# Reshaping a minibinder against a bacterial antidote protein

The starting design was an 89-residue helical minibinder that lay with its first and third helices against its target, a putative addiction module antidote protein from bacteria.

Target sequence: MVKVADLPTFDLAEILDSEAAIGEYLNLVLEEDDSAELAHALGVIARARGMTQISQEAGISREALYKALRSNASPRFDTISKVLHALGLKLTIVRA

Starting binder: SEEEERERKKEEMVELLAKLTKELNDVLDEIKKKKSMEEKKKVFKENAEKLKKLVKELEELFPVMDELGISGYRDLKQGVKILKHRLGQ

Backbone model:
């Protein structure tokens, strides 16, 4: 019998190992049009880069950043924009 | 009983998830070990068919696990989406 505690884990951050990989991930999440997944995705990326560093670069307290990027959060767009900028990313509008 | 059968199925699906996750992680670890992007791309190509099979099996498993109330694989689901995109699927 395999117990849940003995299961191999999957570390999504391991495949987010470059700026291009991070952009690819975020673009897929945005195409799904699921804001809860976007908050989660930014949270995964921020934890992989370092929450303290992202907090400092975005000008958002670490506690506020953590709350904004938890699963099922609905962060304000200005928060999303600041986090993306701290990650070295920007949004571009393209015609679908 | 139906409850015993449901619990047996949960255990089967958790075991299958563990097996597929380990196989996926083994391939990703081989890619991670490579130092250059050229080598990483080569290993990715060499394992493309295995990765396609793993992605398909995981995608088929996720709805079954959802119906059985099994949770805790959100990041795996997102990783599978990324890999599917990289594989051109």

All structures and outcomes here were computed from models of the interface, and none was measured.

Helix 1 followed the target's N-terminal stretch, with binder L24 and L28 against target F10 and binder N25 hydrogen-bonded to the backbone of target T9. On helix 3, binder I82 sat against target I15 and Y25, while binder R74 and R86 formed salt bridges with target E37 and E24, respectively. Each trial modified the working design, the best so far, and was compared with it.

## Trial 1: E11→G/I82→H

The E11→G/I82→H replacements sharply reduced predicted affinity. Binder E11 had touched target M1, and I82 had met target I15 and Y25, but the variant could not be placed reliably. Glycine may have weakened the helix, or polar histidine may have suited the hydrophobic patch poorly.

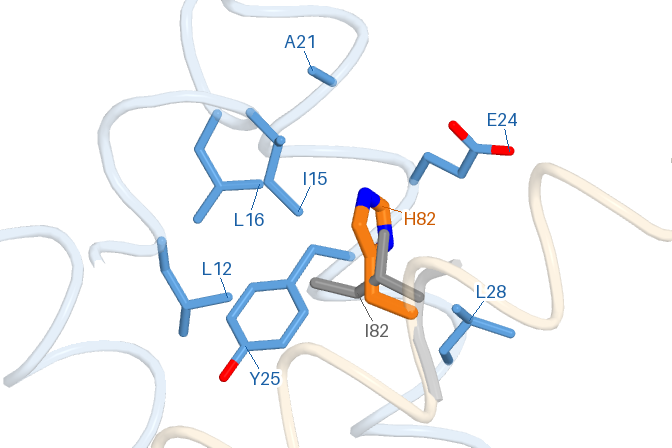
I82→H near target I15 and Y25, with the old side chain gray, the new one orange and target residues blue. Here and below, any dashes link polar atoms that lie close in one sampled model; only those that persist from model to model count as bonds in the text.

## Trial 2: R74→H/R86→M

In simulations, the R74→H/R86→M variant was predicted to bind far less favorably than the working design. No dependable pose emerged. Both arginines had paired with target glutamates, so losing their charge and reach was a plausible cause.

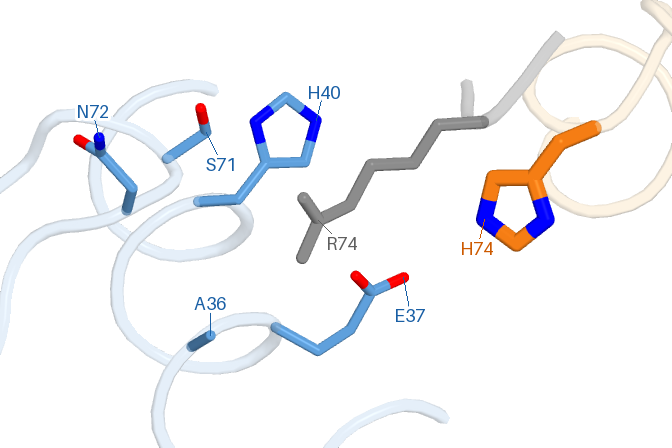
R74→H near target E37, H40 and S71.

## Trial 3: L24→G/H85→F

In this model, L24→G/H85→F appeared to improve binding, and both replacements were carried forward. Phenylalanine kept histidine's contacts with target E24 and L28 and added target Y25, while glycine gave up most of the contact with target F10. A nonpolar ring may have suited position 85, but helix 1 also changed its contacts, with binder T21 reaching target T9 and F10, so neither replacement could take sole credit.

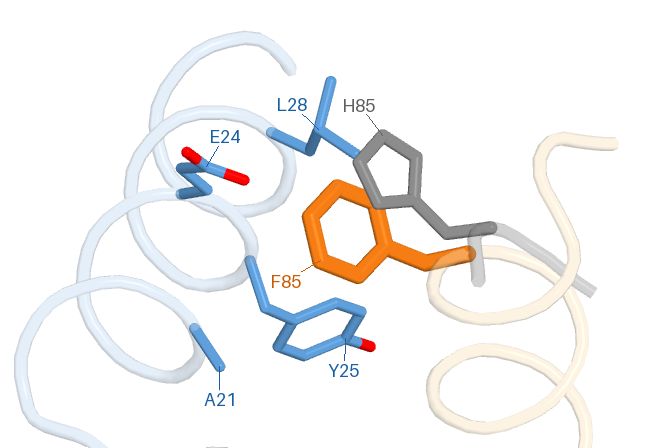
H85→F near target E24, Y25 and L28, with the old binder laid onto the new pose.

## Trial 4: G24→A/D75→T

With G24→A/D75→T, predicted binding diminished. Alanine restored contact with target F10, but threonine lost aspartate's hydrogen bond to target H40 and salt bridge to target R47. In this pose, those losses may have outweighed the added packing.

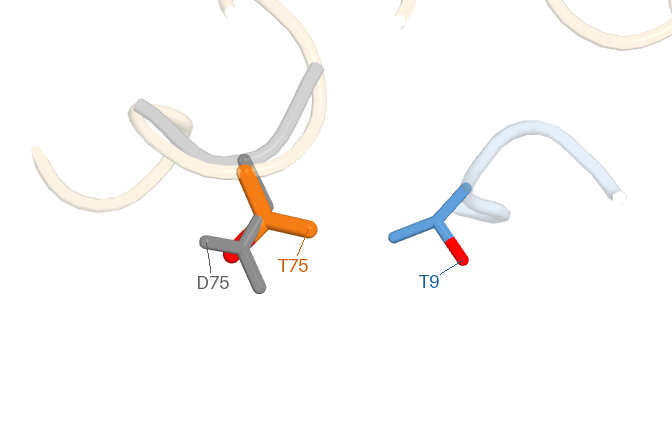
D75→T beside target T9, with the old binder laid onto the new pose.

## Trial 5: Q78→M/G79→W

The Q78→M/G79→W replacements greatly lowered computed affinity. Methionine lost glutamine's hydrogen bond to target Y25. Tryptophan pressed against target F10, L12 and I15, where glycine had made only faint contact, and its bulk may have kept the helix from seating well.

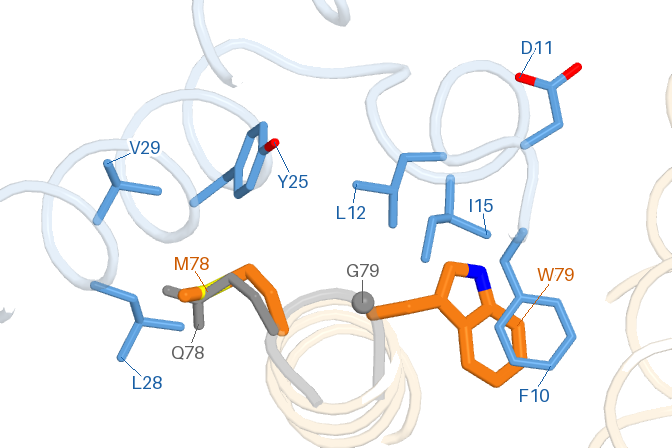
Q78→M/G79→W among target F10, L12, I15 and Y25, with the old binder superimposed.

## Trial 6: K32→N/I82→V

The simulated K32→N/I82→V variant was expected to bind much less favorably than the working design, and its position was uncertain. Asparagine removed the charge that had paired with target D11, while valine shortened a side chain nestled against target I15, L16 and Y25. Their effects could not be separated.

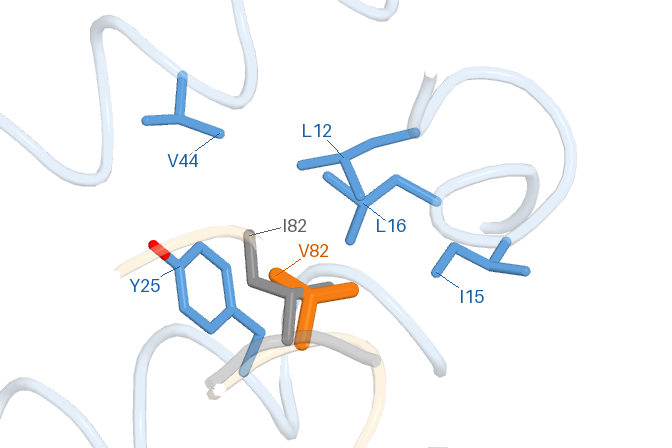
I82→V near target I15, L16 and Y25.

## Trial 7: G72→P/I82→A

G72→P/I82→A appeared to leave the modelled binder far worse at binding. Alanine kept contact with target Y25 but lost target I15 and L16. Proline made no consistent contact and, lacking a backbone NH, may have disturbed helix 3.

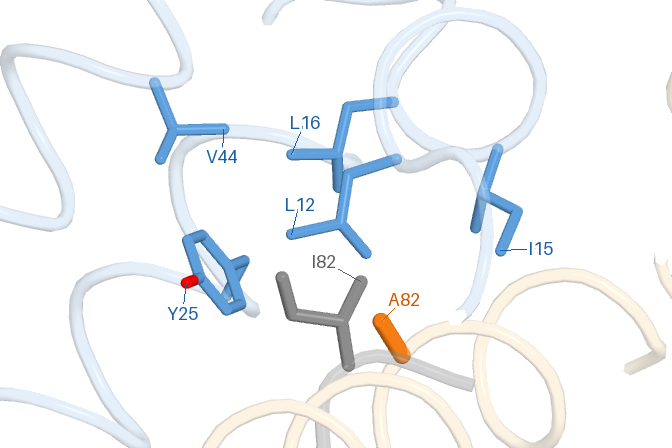
I82→A near target I15, L16 and Y25.

## Trial 8: N25→F/D75→T

For N25→F/D75→T, predicted binding fell steeply. The model found no trustworthy arrangement of the pair. Binder N25 had hydrogen-bonded to the backbone of target T9 and D11, which a phenylalanine side chain cannot do, and threonine removed the charge that had paired with target R47.

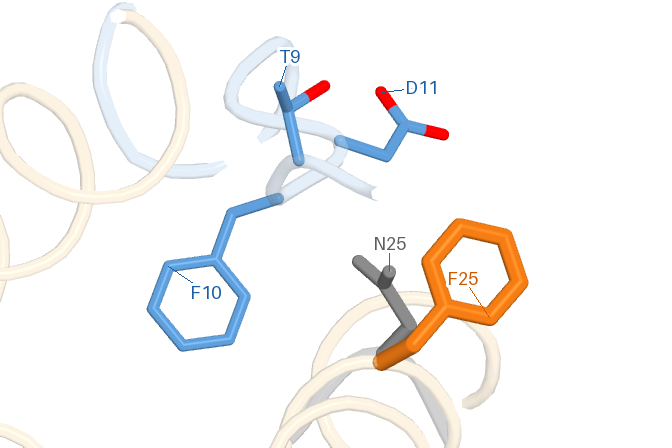
N25→F near target T9, F10 and D11, with the variant laid onto the earlier pose.

## Trial 9: G24→A/G72→R

The G24→A/G72→R replacements reduced expected affinity. Alanine met target F10 and arginine leaned on target V4, while binder Y73 lost target L7 and binder R74 lost target H40. This exchange of contacts did not clearly explain the decline.

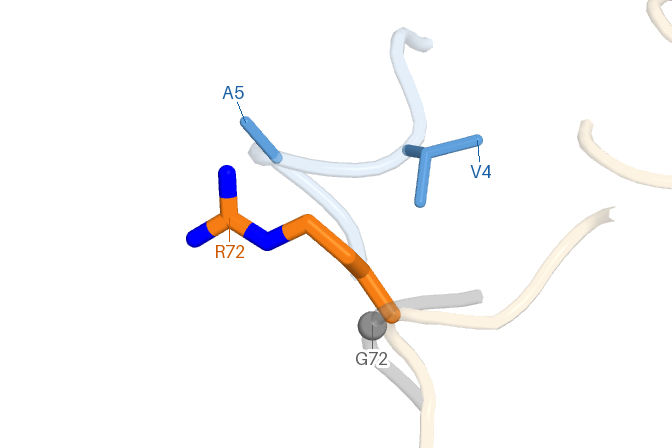
G72→R near target V4 and A5, with the old binder superimposed.

## Trial 10: S71→K/F85→N

In simulations of the complex, the S71→K/F85→N variant was predicted to bind less favorably than the working design. Binder position 71 only grazed the target with either side chain. Asparagine lost the ring's contact with target Y25, and binder Q78 also stopped packing there, suggesting that covering this tyrosine mattered in that pose.

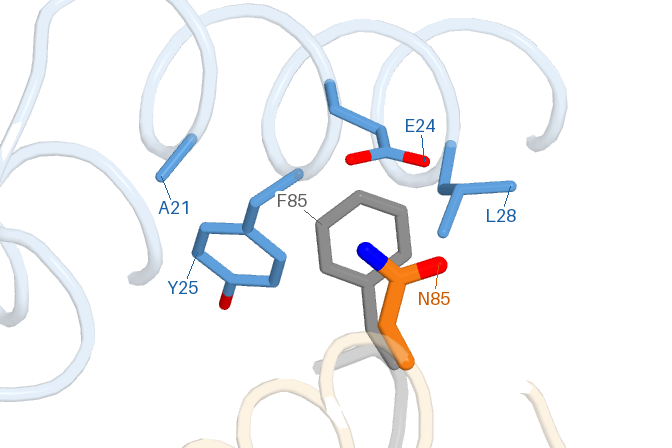
F85→N near target E24, Y25 and L28.

## Trial 11: G72→R/R86→K

In this model, G72→R/R86→K appeared to leave the binder far better at binding, and the variant became the working design. The pose shifted, and binder R72 hydrogen-bonded to the backbone of target V4 and P8. Lysine at 86 preserved the hydrogen bond to the backbone of target I15 and the salt bridge to target D17.

Arginine's long side chain ends in hydrogen-bond donors well suited to a loop's exposed carbonyls. It had made no such bonds in trial 9, so its value probably depended on the pose and the accompanying replacement.

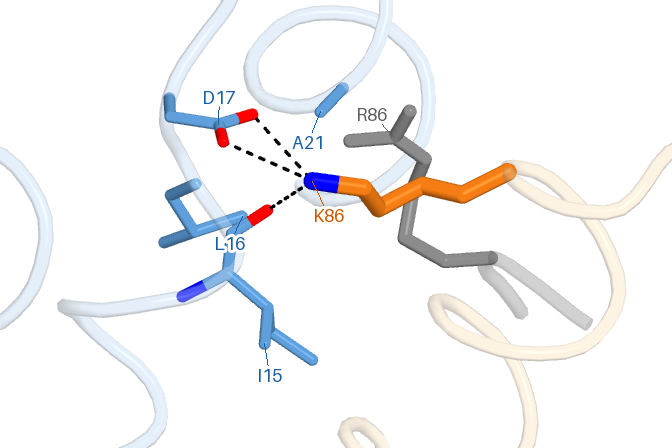
R86→K near target I15, D17 and A21.

## Trial 12: M13→W/S71→Y

With M13→W/S71→Y, computed binding dropped sharply. Binder M13 had rested on target V4, and binder S71 had brushed target H40 and S71. Neither aromatic residue found a lasting partner, and binder L17 also lost target V4, suggesting a disturbed fit along the N-terminal stretch.

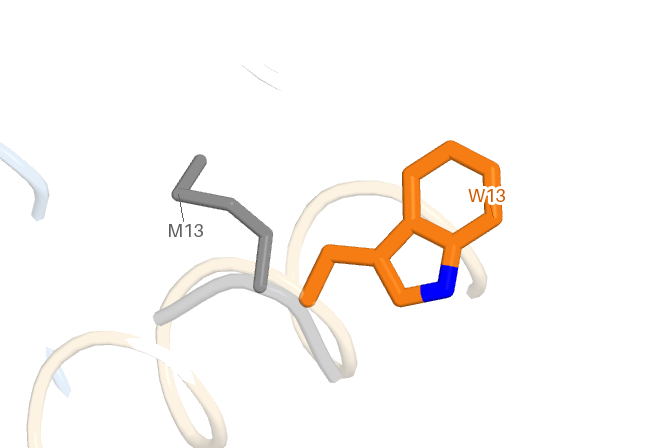
M13→W with the old binder superimposed and no target residue near enough to be drawn.

## Trial 13: G79→M/K81→W

The G79→M/K81→W replacements greatly reduced predicted affinity. Tryptophan kept contact with target L28 but gave up lysine's salt bridge to target E32. Methionine added bulk against target F10 and I15, and binder R72 lost its bond to target P8. Either crowding or the lost charge could have contributed.

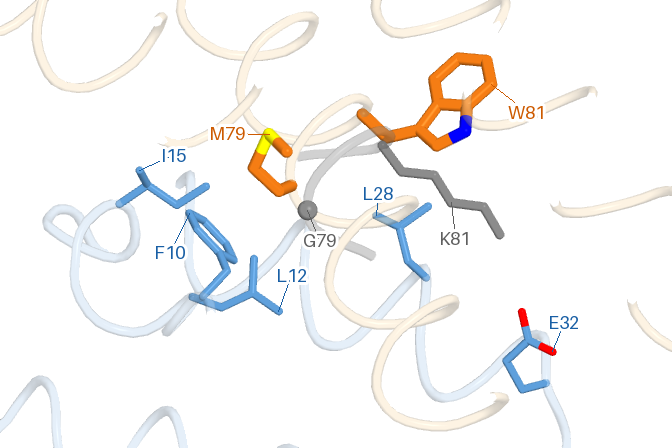
G79→M/K81→W near target F10, I15, L28 and E32.

## Trial 14: L76→M/G79→M

In simulations, L76→M/G79→M was predicted to bind far less favorably than the working design. Binder position 76 still touched target F10, while M79 met target F10, L12 and I15, and binder R72 again lost its bond to target P8. The pattern suggested too little room at position 79, although it was never changed alone.

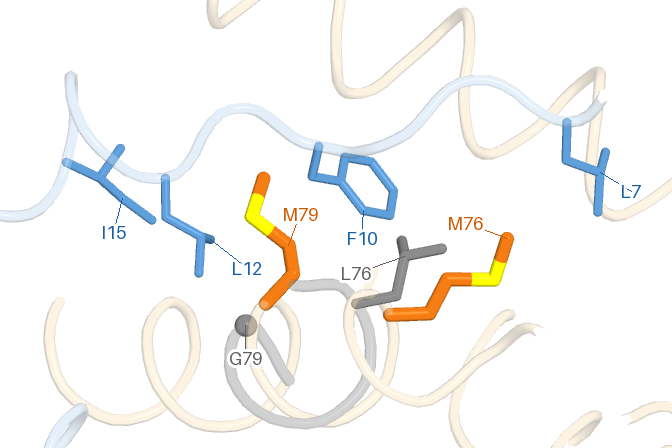
L76→M/G79→M near target F10, L12 and I15.

## Trial 15: L28→W/D75→T

L28→W/D75→T appeared to make the modelled binder better at binding, and both replacements were kept. Tryptophan retained contact with target I15 but lost target F10. Threonine stayed against target L12 and hydrogen-bonded to target H40, now with a backbone bond as well, while binder R74 traded a salt bridge with target D34 for one with target E37.

Threonine's methyl and hydroxyl groups may have suited this mixed surface. It had missed target H40 in trial 4, so any benefit seemed to depend on context.

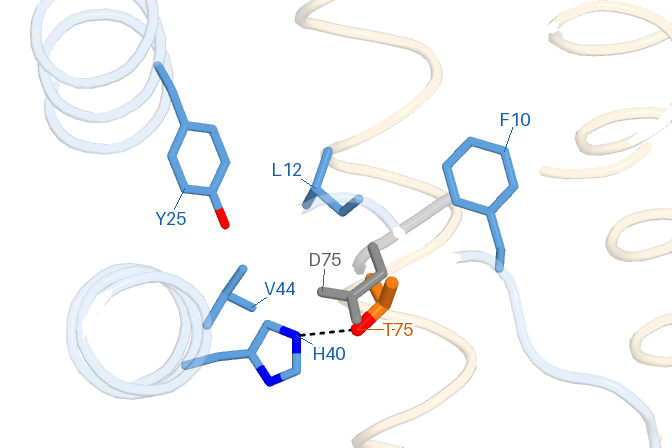
D75→T near target L12, Y25 and H40.

## Trial 16: E67→W/I70→T

For E67→W/I70→T, expected binding was much diminished. Tryptophan gave up a salt bridge to target R70 and only skimmed target S71 and N72, while threonine lost isoleucine's contact with target S71. A large ring apparently offered this polar loop little in return.

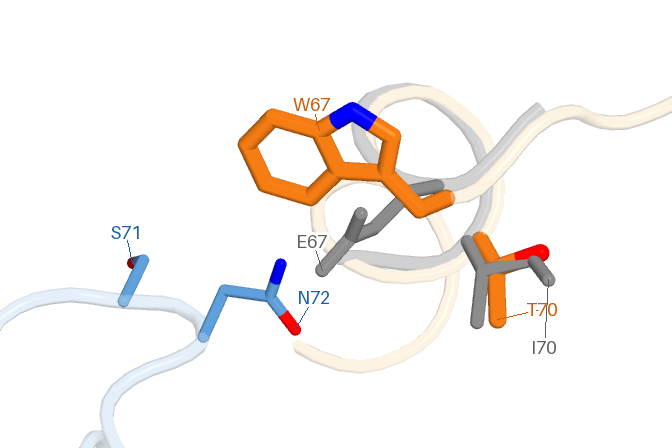
E67→W/I70→T near target S71 and N72, with the old binder superimposed.

## Trial 17: R72→Y/I82→V

The R72→Y/I82→V replacements were about neutral for predicted affinity and were not adopted. Tyrosine kept the bond to the backbone of target L7 and lay along target V4, L7 and T9, perhaps making up in packing for lost hydrogen bonds. Valine lost target E24 but still reached target Y25.

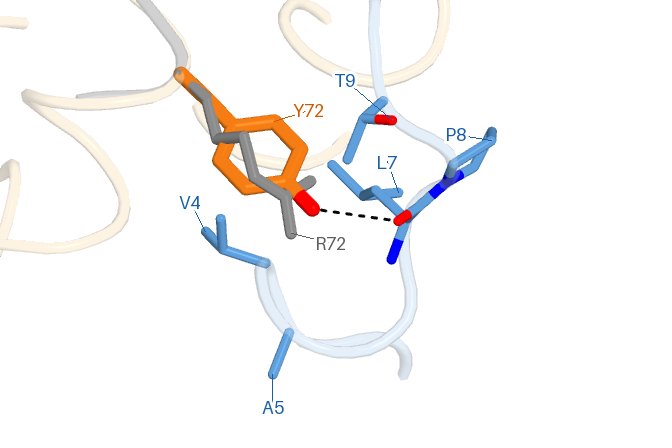
R72→Y near target V4, L7, P8 and T9.

## The final design

The best design came from trial 15 and carried L24→G/L28→W/G72→R/D75→T/H85→F/R86→K. It was predicted to bind far better than the start, with a confidently modelled interface.

Final binder: SEEEERERKKEEMVELLAKLTKEGNDVWDEIKKKKSMEEKKKVFKENAEKLKKLVKELEELFPVMDELGISRYRTLKQGVKILKFKLGQ

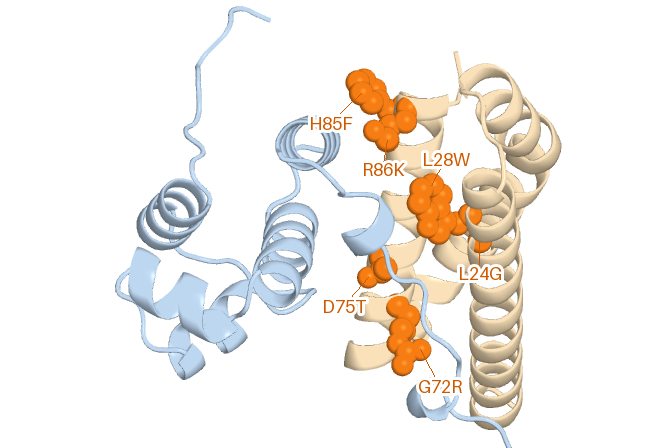
The final complex, with the target pale blue, the binder pale orange and side chains that differ from the start as orange spheres.

## What this target wants from a binder

Because replacements came in pairs, preferences at single positions remain inferences. Along the target's N-terminal stretch, the predictions favored side chains that bond to exposed backbone: asparagine at binder position 25 and, in a suitable pose, arginine or tyrosine at 72. They favored hydrophobic residues at binder positions 28, 76, 82 and 85, covering target F10, I15, Y25 and L28. Isoleucine was the safest choice at 82, with valine tolerated in one pairing.

Around that core, the favored design used polar groups. Binder T75 bonded to target H40 and Q78 to target Y25, while binder K32, R74, K81 and K86 met acidic residues and binder E67 paired with target R70.

The predictions argued against large side chains in place of binder G79, proline at 72, and bulky aromatics at edge positions 13, 67 and 71. They also generally disfavored giving up a salt bridge or hydrogen bond simply to add hydrophobic bulk.